The binder covers a largely hydrophobic patch on an acyloxyacyl hydrolase from Limisphaerales, formed by several β-strands and an adjoining loop. Tryptophan, phenylalanine, proline and aliphatic side chains make up most of this surface, with an arginine at one edge. All the structures and binding effects described here come from a predictive model, and none from an experiment.

The target sequence: MPALAGPDEPWNLQPTLAGWHASLAINQRGRDMGAGEAFAWWRLPWTWTRPSGWAIEPHLAAGLGWLGGRGETAGTFRLGPAFSVRPPESPFWIELGISPTLLTRHTFGGLNLGINFQFTSYAGMNWDVTRHLGLGYRFEHMSNASLSSHNPGLNSHTFTIYYRF

The starting design, a helical minibinder of 67 residues: MNPFVEALIAQVGDMNKSLGEQVQEFAESSDPDDPEDFFKIVLAAMFAMVLDDESLEKLIEALKESQ

Predicted complex (target, then binder):
């Protein structure tokens, strides 16, 4: 079994990033919904670099949290690919990702998301404030991708605080 | 073809048919059992939601060169 080691080892189970997301949904019948989640990203062994110095690093991202509003709350779990896109020598970087998402319920007062299984896609910007502490913002869209005939979706503004290991 | 990739390509195609076709062609030219190719296809699909045809074509070529 390969030994656990620093960030260049393929067997390292230590996350690259971990932190919290806090979200407000603003375009589905007002701002009745909020969410929070603890999350982690694990870097995969590839780095895709261009001669310009831009780099893309794929990750696996996981999150465990809650989605609440309209008098009801669901637990949430998500897991999926994520990408950091970074200009050369920059503390600012772009994130992109899409995660299969499970909810413990899909109805919230008159809002019906169709089914408990969803896909959450997002794009955002992050700032490595220090070598370890960072802040971010992302826009998220969650929908069941028409796996149910009832698929209103949910759009959110999400704010991030993260620790970089 | 991975069902997750198929769903992504379908979503891109619903937004813009020609962009969906580019991602489909990239996926078909890739190894479905190679995890790195899977992540490259996902990245291309995500960028297709915000890029024009010319820009997506350049991104796909760059991703192919990274293989």
């Amino acid at each position: 079994m390969p030994a656990l080691a620093g960030p260049d080892e393929p067997w390292n189970l230590q996350p690259t990033l971990a932190g919290w997301h806090a979200s407000l949904a603003i375009n589905q019948r007002g701002r009745d919904m909020g969410a929070g989640e603890a999350f982690a990203w694990w870097r995969l062994p590839w780095t895709w670099t261009r001669p310009s110095g831009w780099a893309i690093e794929p990750h696996l991202a996981a999150g465990l949290g809650w989605l609440g509003g309209r008098g009801e709350t669901a637990g949430t779990f998500r897991l999926g690919p994520a990408f950091s896109v970074r200009p050369p020598e920059s503390p600012f970087w772009i994130e992109l990702g899409i995660s299969p998402t499970l909810l413990t319920r899909h109805t919230f007062g008159g809002l019906n998301l169709g089914i408990n299984f969803q896909f959450t896609s997002y794009a955002g910007m992050n700032w490595d404030v220090t070598r370890h502490l960072g802040l971010g913002y992302r826009f998220e869209h969650m929908s069941n991708a028409s796996l149910s005939s009832h698929n209103p979706g949910l759009n959110s503004h999400t704010f991030t605080i993260y620790y970089r290991f | 073809m991975n069902p997750f990739v198929e769903a992504l390509i379908a979503q891109v195609g619903d937004m813009n048919k020609s962009l969906g076709e580019q991602v489909q062609e990239f996926a078909e030219s890739s190894d479905p059992d190679d995890p790195e190719d899977f992540f490259k296809i996902v990245l291309a699909a995500m960028f297709a939601m915000v890029l024009d045809d010319e820009s997506l074509e350049k991104l796909i070529e760059a991703l192919k060169e990274s293989q």

The binder's third helix lies across the patch, with further contacts from its first and fourth helices and its tail. Each variant is compared with the parent, the best design up to that point. Mutations are always in the binder.

Glu36Leu reduces predicted binding. In the parent, Glu36 on the third helix rests against the target's Trp46 and Trp48 and hydrogen-bonds to both. Leucine's side chain cannot form such bonds, which may be why the model finds no reliable placement for this variant.

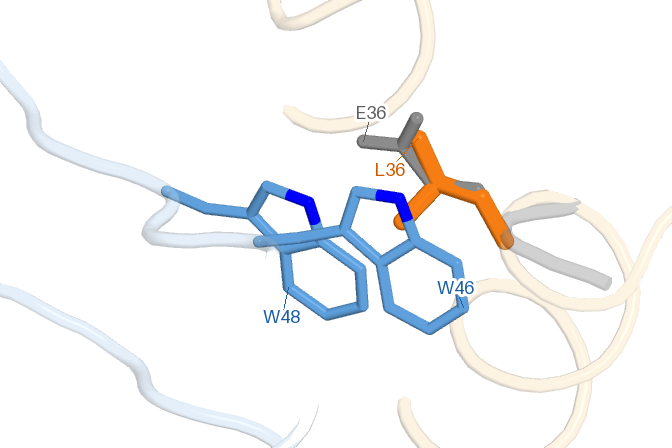
Glu36Leu overlaid on the parent's pose beside target Trp46 and Trp48, with the old side chain gray, the new one orange and target residues blue. Here and below, any dashes link polar atoms that lie close in one sampled model; the text counts only contacts that most of the models share.

With Val42Tyr, the design is less likely to bind, by the model. Val42, also on the third helix, sits against target Pro81 and Phe83. The variant's position is uncertain, and a plausible reading is that a large phenol ring does not fit where the compact valine did.

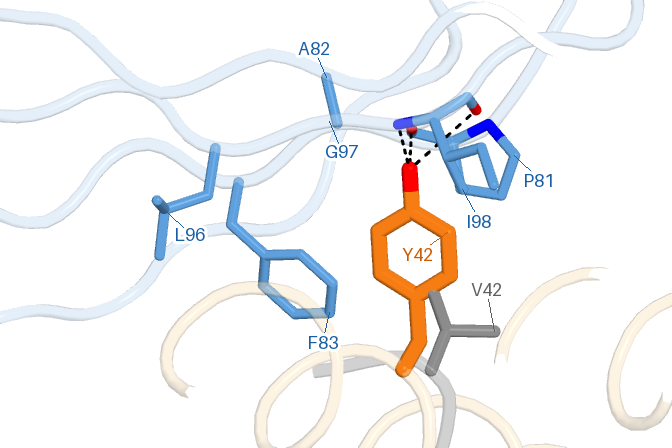
Val42Tyr near target Pro81, Phe83, Leu96 and Ile98.

Predicted binding also falls with Val42Arg, again without a dependable pose. Arginine brings length and charge to the nonpolar contact with target Pro81 and Phe83. Both replacements are much larger than valine, which suggests limited room.

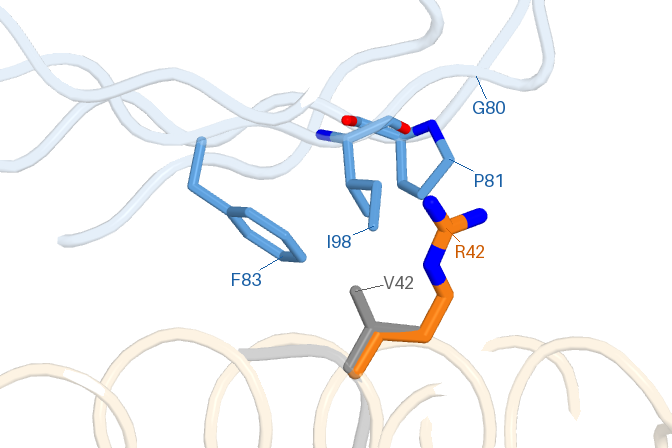
Val42Arg overlaid on the parent's pose near target Pro81, Phe83 and Ile98.

Leu43Ile lowers the modelled likelihood of binding. Leu43 reaches from the third helix to target Trp48, Ile56 and Phe83, whereas its isomer leaves the complex poorly defined. Isoleucine branches closer to the backbone, which may crowd this spot or suit the helix less well.

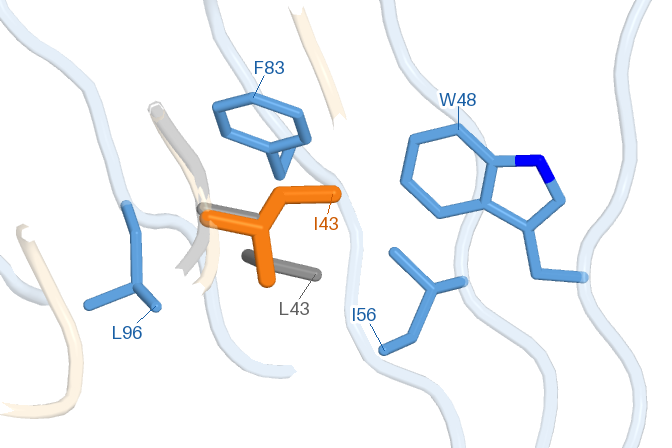
Leu43Ile overlaid on the parent's pose among target Trp48, Ile56, Phe83 and Leu96.

For Phe39Glu, predicted binding is reduced. Phe39, on the third helix, nestles among target Leu44, Trp46, Trp48, Pro58, Pro81 and Phe83. Burying a carboxylate among these nonpolar groups is probably costly, and the model cannot place the variant with confidence.

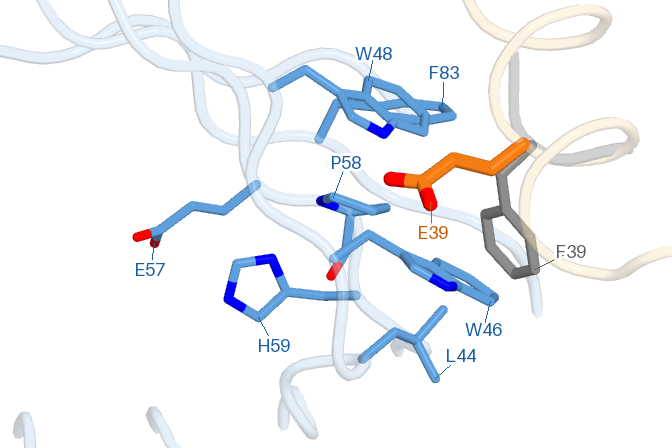
Phe39Glu overlaid on the parent's pose among target Leu44, Trp46, Trp48, Pro58 and Phe83.

Phe39Trp is likewise less likely to bind, by the model, and has no settled pose. Aromatic character alone is apparently not enough: the larger indole may overfill the space that phenylalanine occupies.

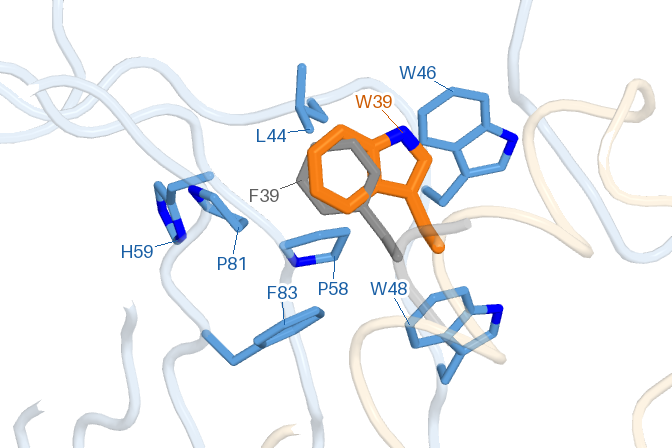
Phe39Trp among target Leu44, Trp46, Trp48, Pro58, Pro81 and Phe83.

Ala62Phe greatly improves predicted binding. Ala62, on the fourth helix, touches only target Arg50, while phenylalanine extends the contact along the strand to Trp48 and Thr49. The ring probably covers surface that a methyl group leaves open, and aromatic rings pair well with both tryptophan and arginine. This variant becomes the parent.

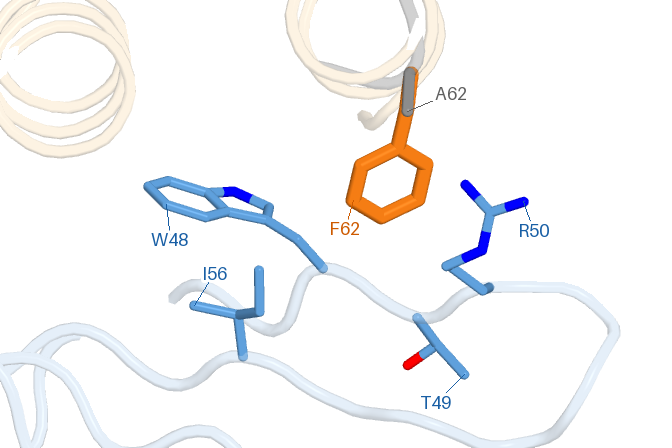
Ala62Phe beside target Trp48, Thr49 and Arg50.

Met46Ala makes binding less likely, by the model. The binder's Met46 stretches from the third helix over target Phe83, Leu96, Gly97 and Ile98, and alanine keeps only Ile98. Binder Leu8 now meets Ile98 too, but this seems not to make up for the lost hydrophobic coverage.

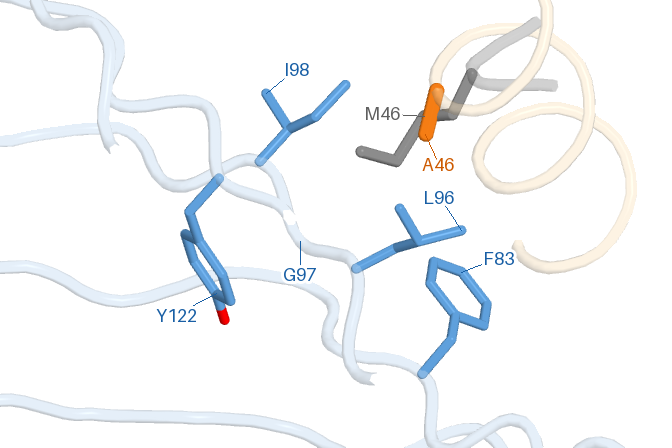
Met46Ala near target Phe83, Leu96, Gly97 and Ile98.

With Phe62Glu, predicted binding drops sharply. Glutamate could in principle pair with target Arg50, but no trustworthy pose emerges. Losing the ring that lay along target Trp48, Thr49 and Arg50 is the likely cause.

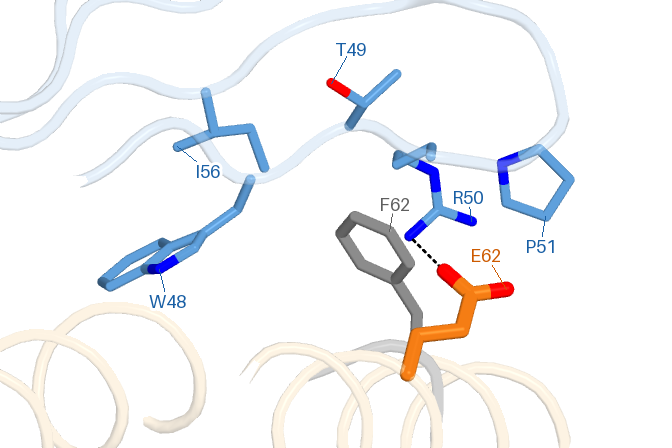
Phe62Glu beside target Trp48, Thr49 and Arg50.

Glu36Leu, now in the parent carrying Phe62, greatly reduces predicted binding. The side chain again cannot hydrogen-bond to target Trp46 and Trp48, and the placement is again uncertain. The added contact on the fourth helix does not appear to compensate.

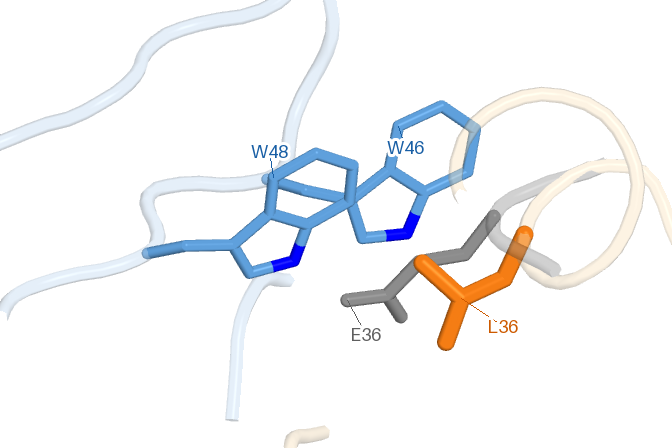
Glu36Leu beside target Trp46 and Trp48.

Gln67Ile leaves the design far less likely to bind, by the model. Gln67, the binder's last residue, only grazes target Trp46, and isoleucine makes no persistent contact with the target. So small a change in contacts does not explain so large an effect.

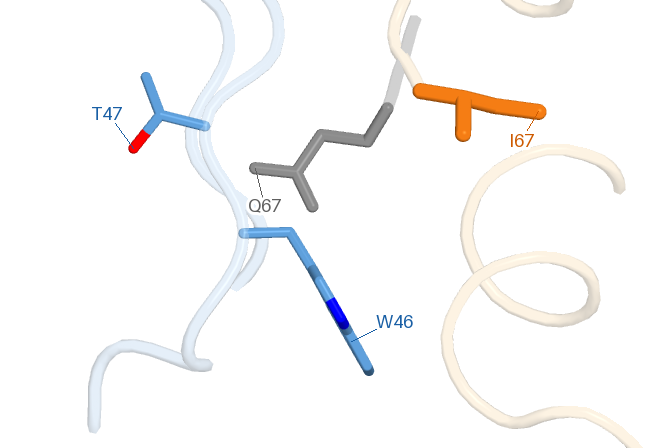
Gln67Ile near target Trp46 and Thr47.

Predicted binding is improved by Glu36Gln. Glutamine still lies against target Trp46 and Trp48 and keeps the hydrogen bond to Trp48, although the bond to Trp46 goes, as does binder Phe39's contact with Trp48. The gain may come from having a neutral amide, which is easier to shield from water than a carboxylate yet still hydrogen-bonds. Gln36 joins Phe62 in the parent.

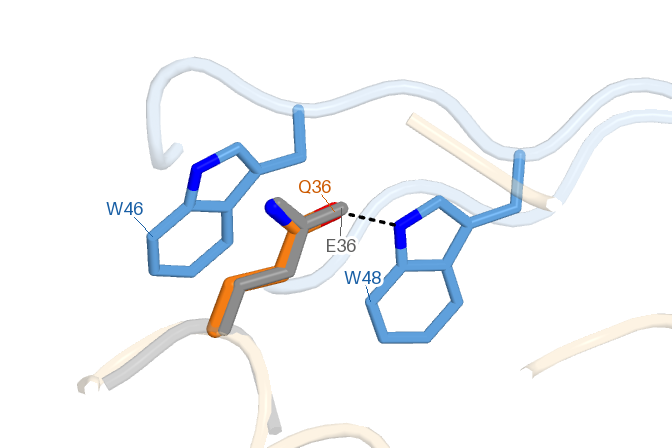
Glu36Gln beside target Trp46 and Trp48.

Gln36Met brings a large fall in predicted binding and an ill-defined complex. Methionine is neutral and about as long as glutamine, but it is a poor hydrogen-bonding partner. Together with the leucine variants, this suggests that position 36 needs a polar group to engage target Trp48.

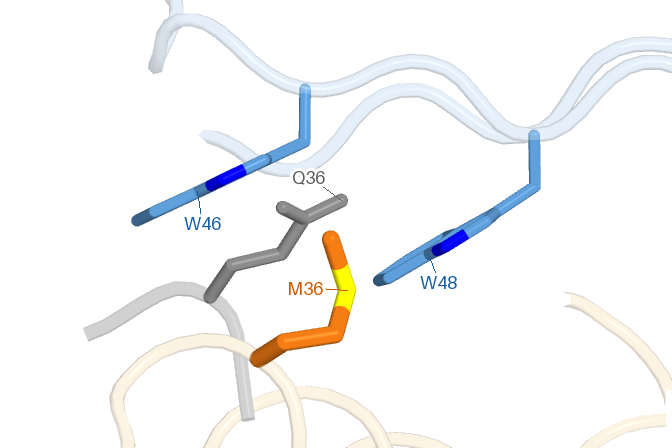
Gln36Met beside target Trp46 and Trp48.

The Lys40Gln variant is much less likely to bind, by the model. Lys40, on the third helix, lies against target Trp48, and with glutamine the binder has no reliable pose. Lysine's long hydrocarbon stem and positive tip can both suit an indole ring, though this variant cannot tell us which matters.

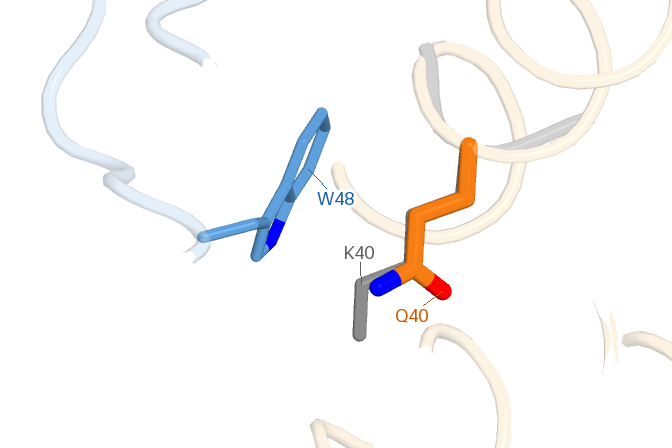
Lys40Gln beside target Trp48.

Phe62Glu, repeated in the parent carrying Gln36, again cuts predicted binding steeply. This time the glutamate does form a salt bridge with target Arg50, but the contacts with Trp48 and Thr49 disappear. An ion pair at the edge of the site appears to be a poor exchange for the ring's broad contact.

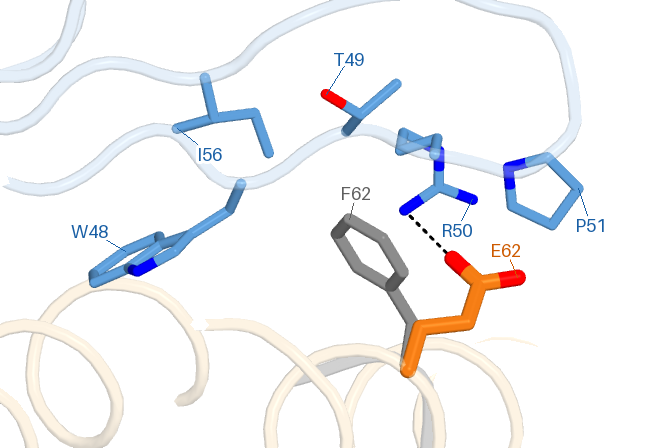
Phe62Glu beside target Trp48, Thr49 and Arg50.

For Phe39Val, the modelled chance of binding is far lower. In this parent, Phe39 touches target Leu44, Trp46, Pro58, Pro81 and Phe83, while the valine variant cannot be placed with any certainty. Valine is nonpolar but probably too short to fill the space. With the glutamate and tryptophan results, this points to a need for both the right size and the right chemistry.

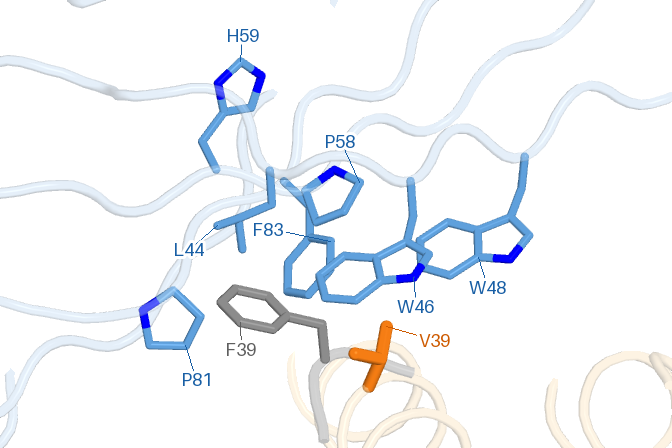
Phe39Val among target Leu44, Trp46, Pro58, Pro81 and Phe83.

Leu43Ala improves predicted binding. Alanine keeps the contact with target Phe83 and gives up Trp48 and Ile56, but the binder's Phe47, one helical turn along, now reaches target Ile56 and Val85. Removing bulk may let that ring settle closer to the strands. Alanine also favors helices and has no branch near the backbone, which fits the earlier result with isoleucine, although that came from a different parent. Ala43 is carried forward.

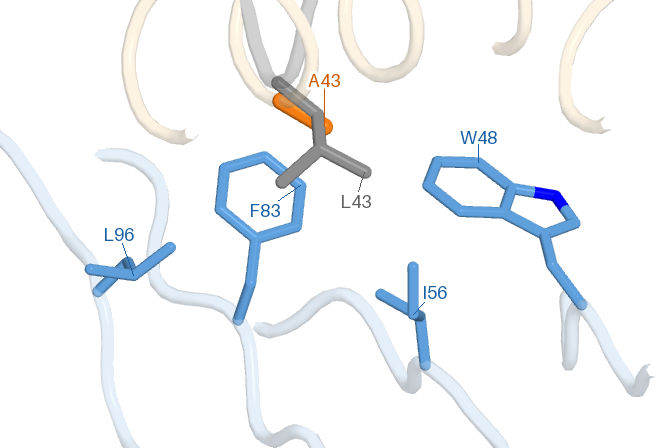
Leu43Ala among target Trp48, Ile56, Phe83 and Leu96.

With Phe62Ile, binding is less likely, by the model. Isoleucine touches target Arg50 but not Trp48 or Thr49, and binder Phe4 on the first helix loses its contact with target Pro100. Hydrophobicity alone seems insufficient at position 62, where the reach and flat face of the ring probably count.

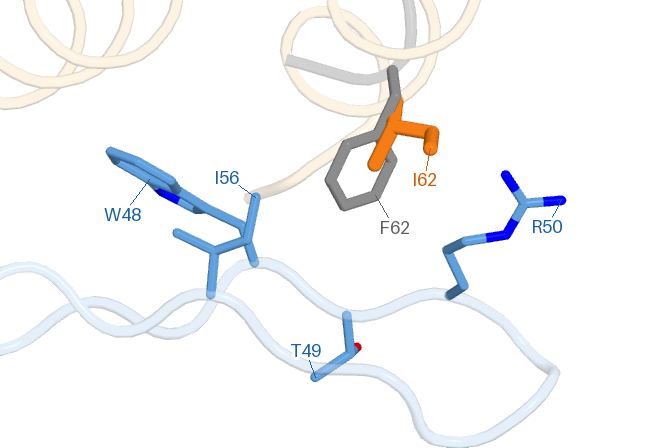
Phe62Ile beside target Trp48, Thr49 and Arg50.

The best design overall is therefore Glu36Gln/Leu43Ala/Ala62Phe. By the model, it is far more likely to bind than the starting design, and its interface is predicted with confidence.

Its sequence: MNPFVEALIAQVGDMNKSLGEQVQEFAESSDPDDPQDFFKIVAAAMFAMVLDDESLEKLIEFLKESQ

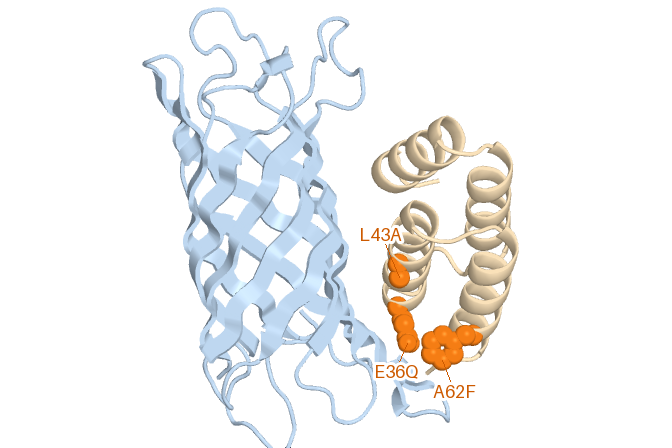
The whole final complex, with the target pale blue, the binder pale orange and the side chains that differ from the start shown as orange spheres.

On this target, the predictions favor a helix whose nonpolar side chains closely match the strand surface. They favor phenylalanine at binder position 39, among the target's tryptophans, prolines, Leu44 and Phe83, and a compact valine at 42 against target Pro81 and Phe83. Position 43 does best with alanine, beside a Phe47 that covers target Ile56, Val85 and Leu96. Position 46 prefers methionine's long side chain, which reaches target Gly97 and Ile98, with binder Phe4 also covering Ile98 from the first helix.

Around target Trp48, the model favors a neutral hydrogen-bonding amide at binder position 36, lysine at 40, and an aromatic ring at 62 that extends to target Thr49 and Arg50. Binder Leu63 and Ser66 also touch this tryptophan, though neither is varied here.

The changes to avoid, by these predictions, are nonpolar side chains at 36, a charged, larger or smaller residue at 39, bulk at 42, isoleucine at 43, and the shorter replacements tried at 40 and 46. The ring at 62 is better kept than traded for a salt bridge or an aliphatic group, and the terminal glutamine is preferred to isoleucine for reasons the contacts leave unclear.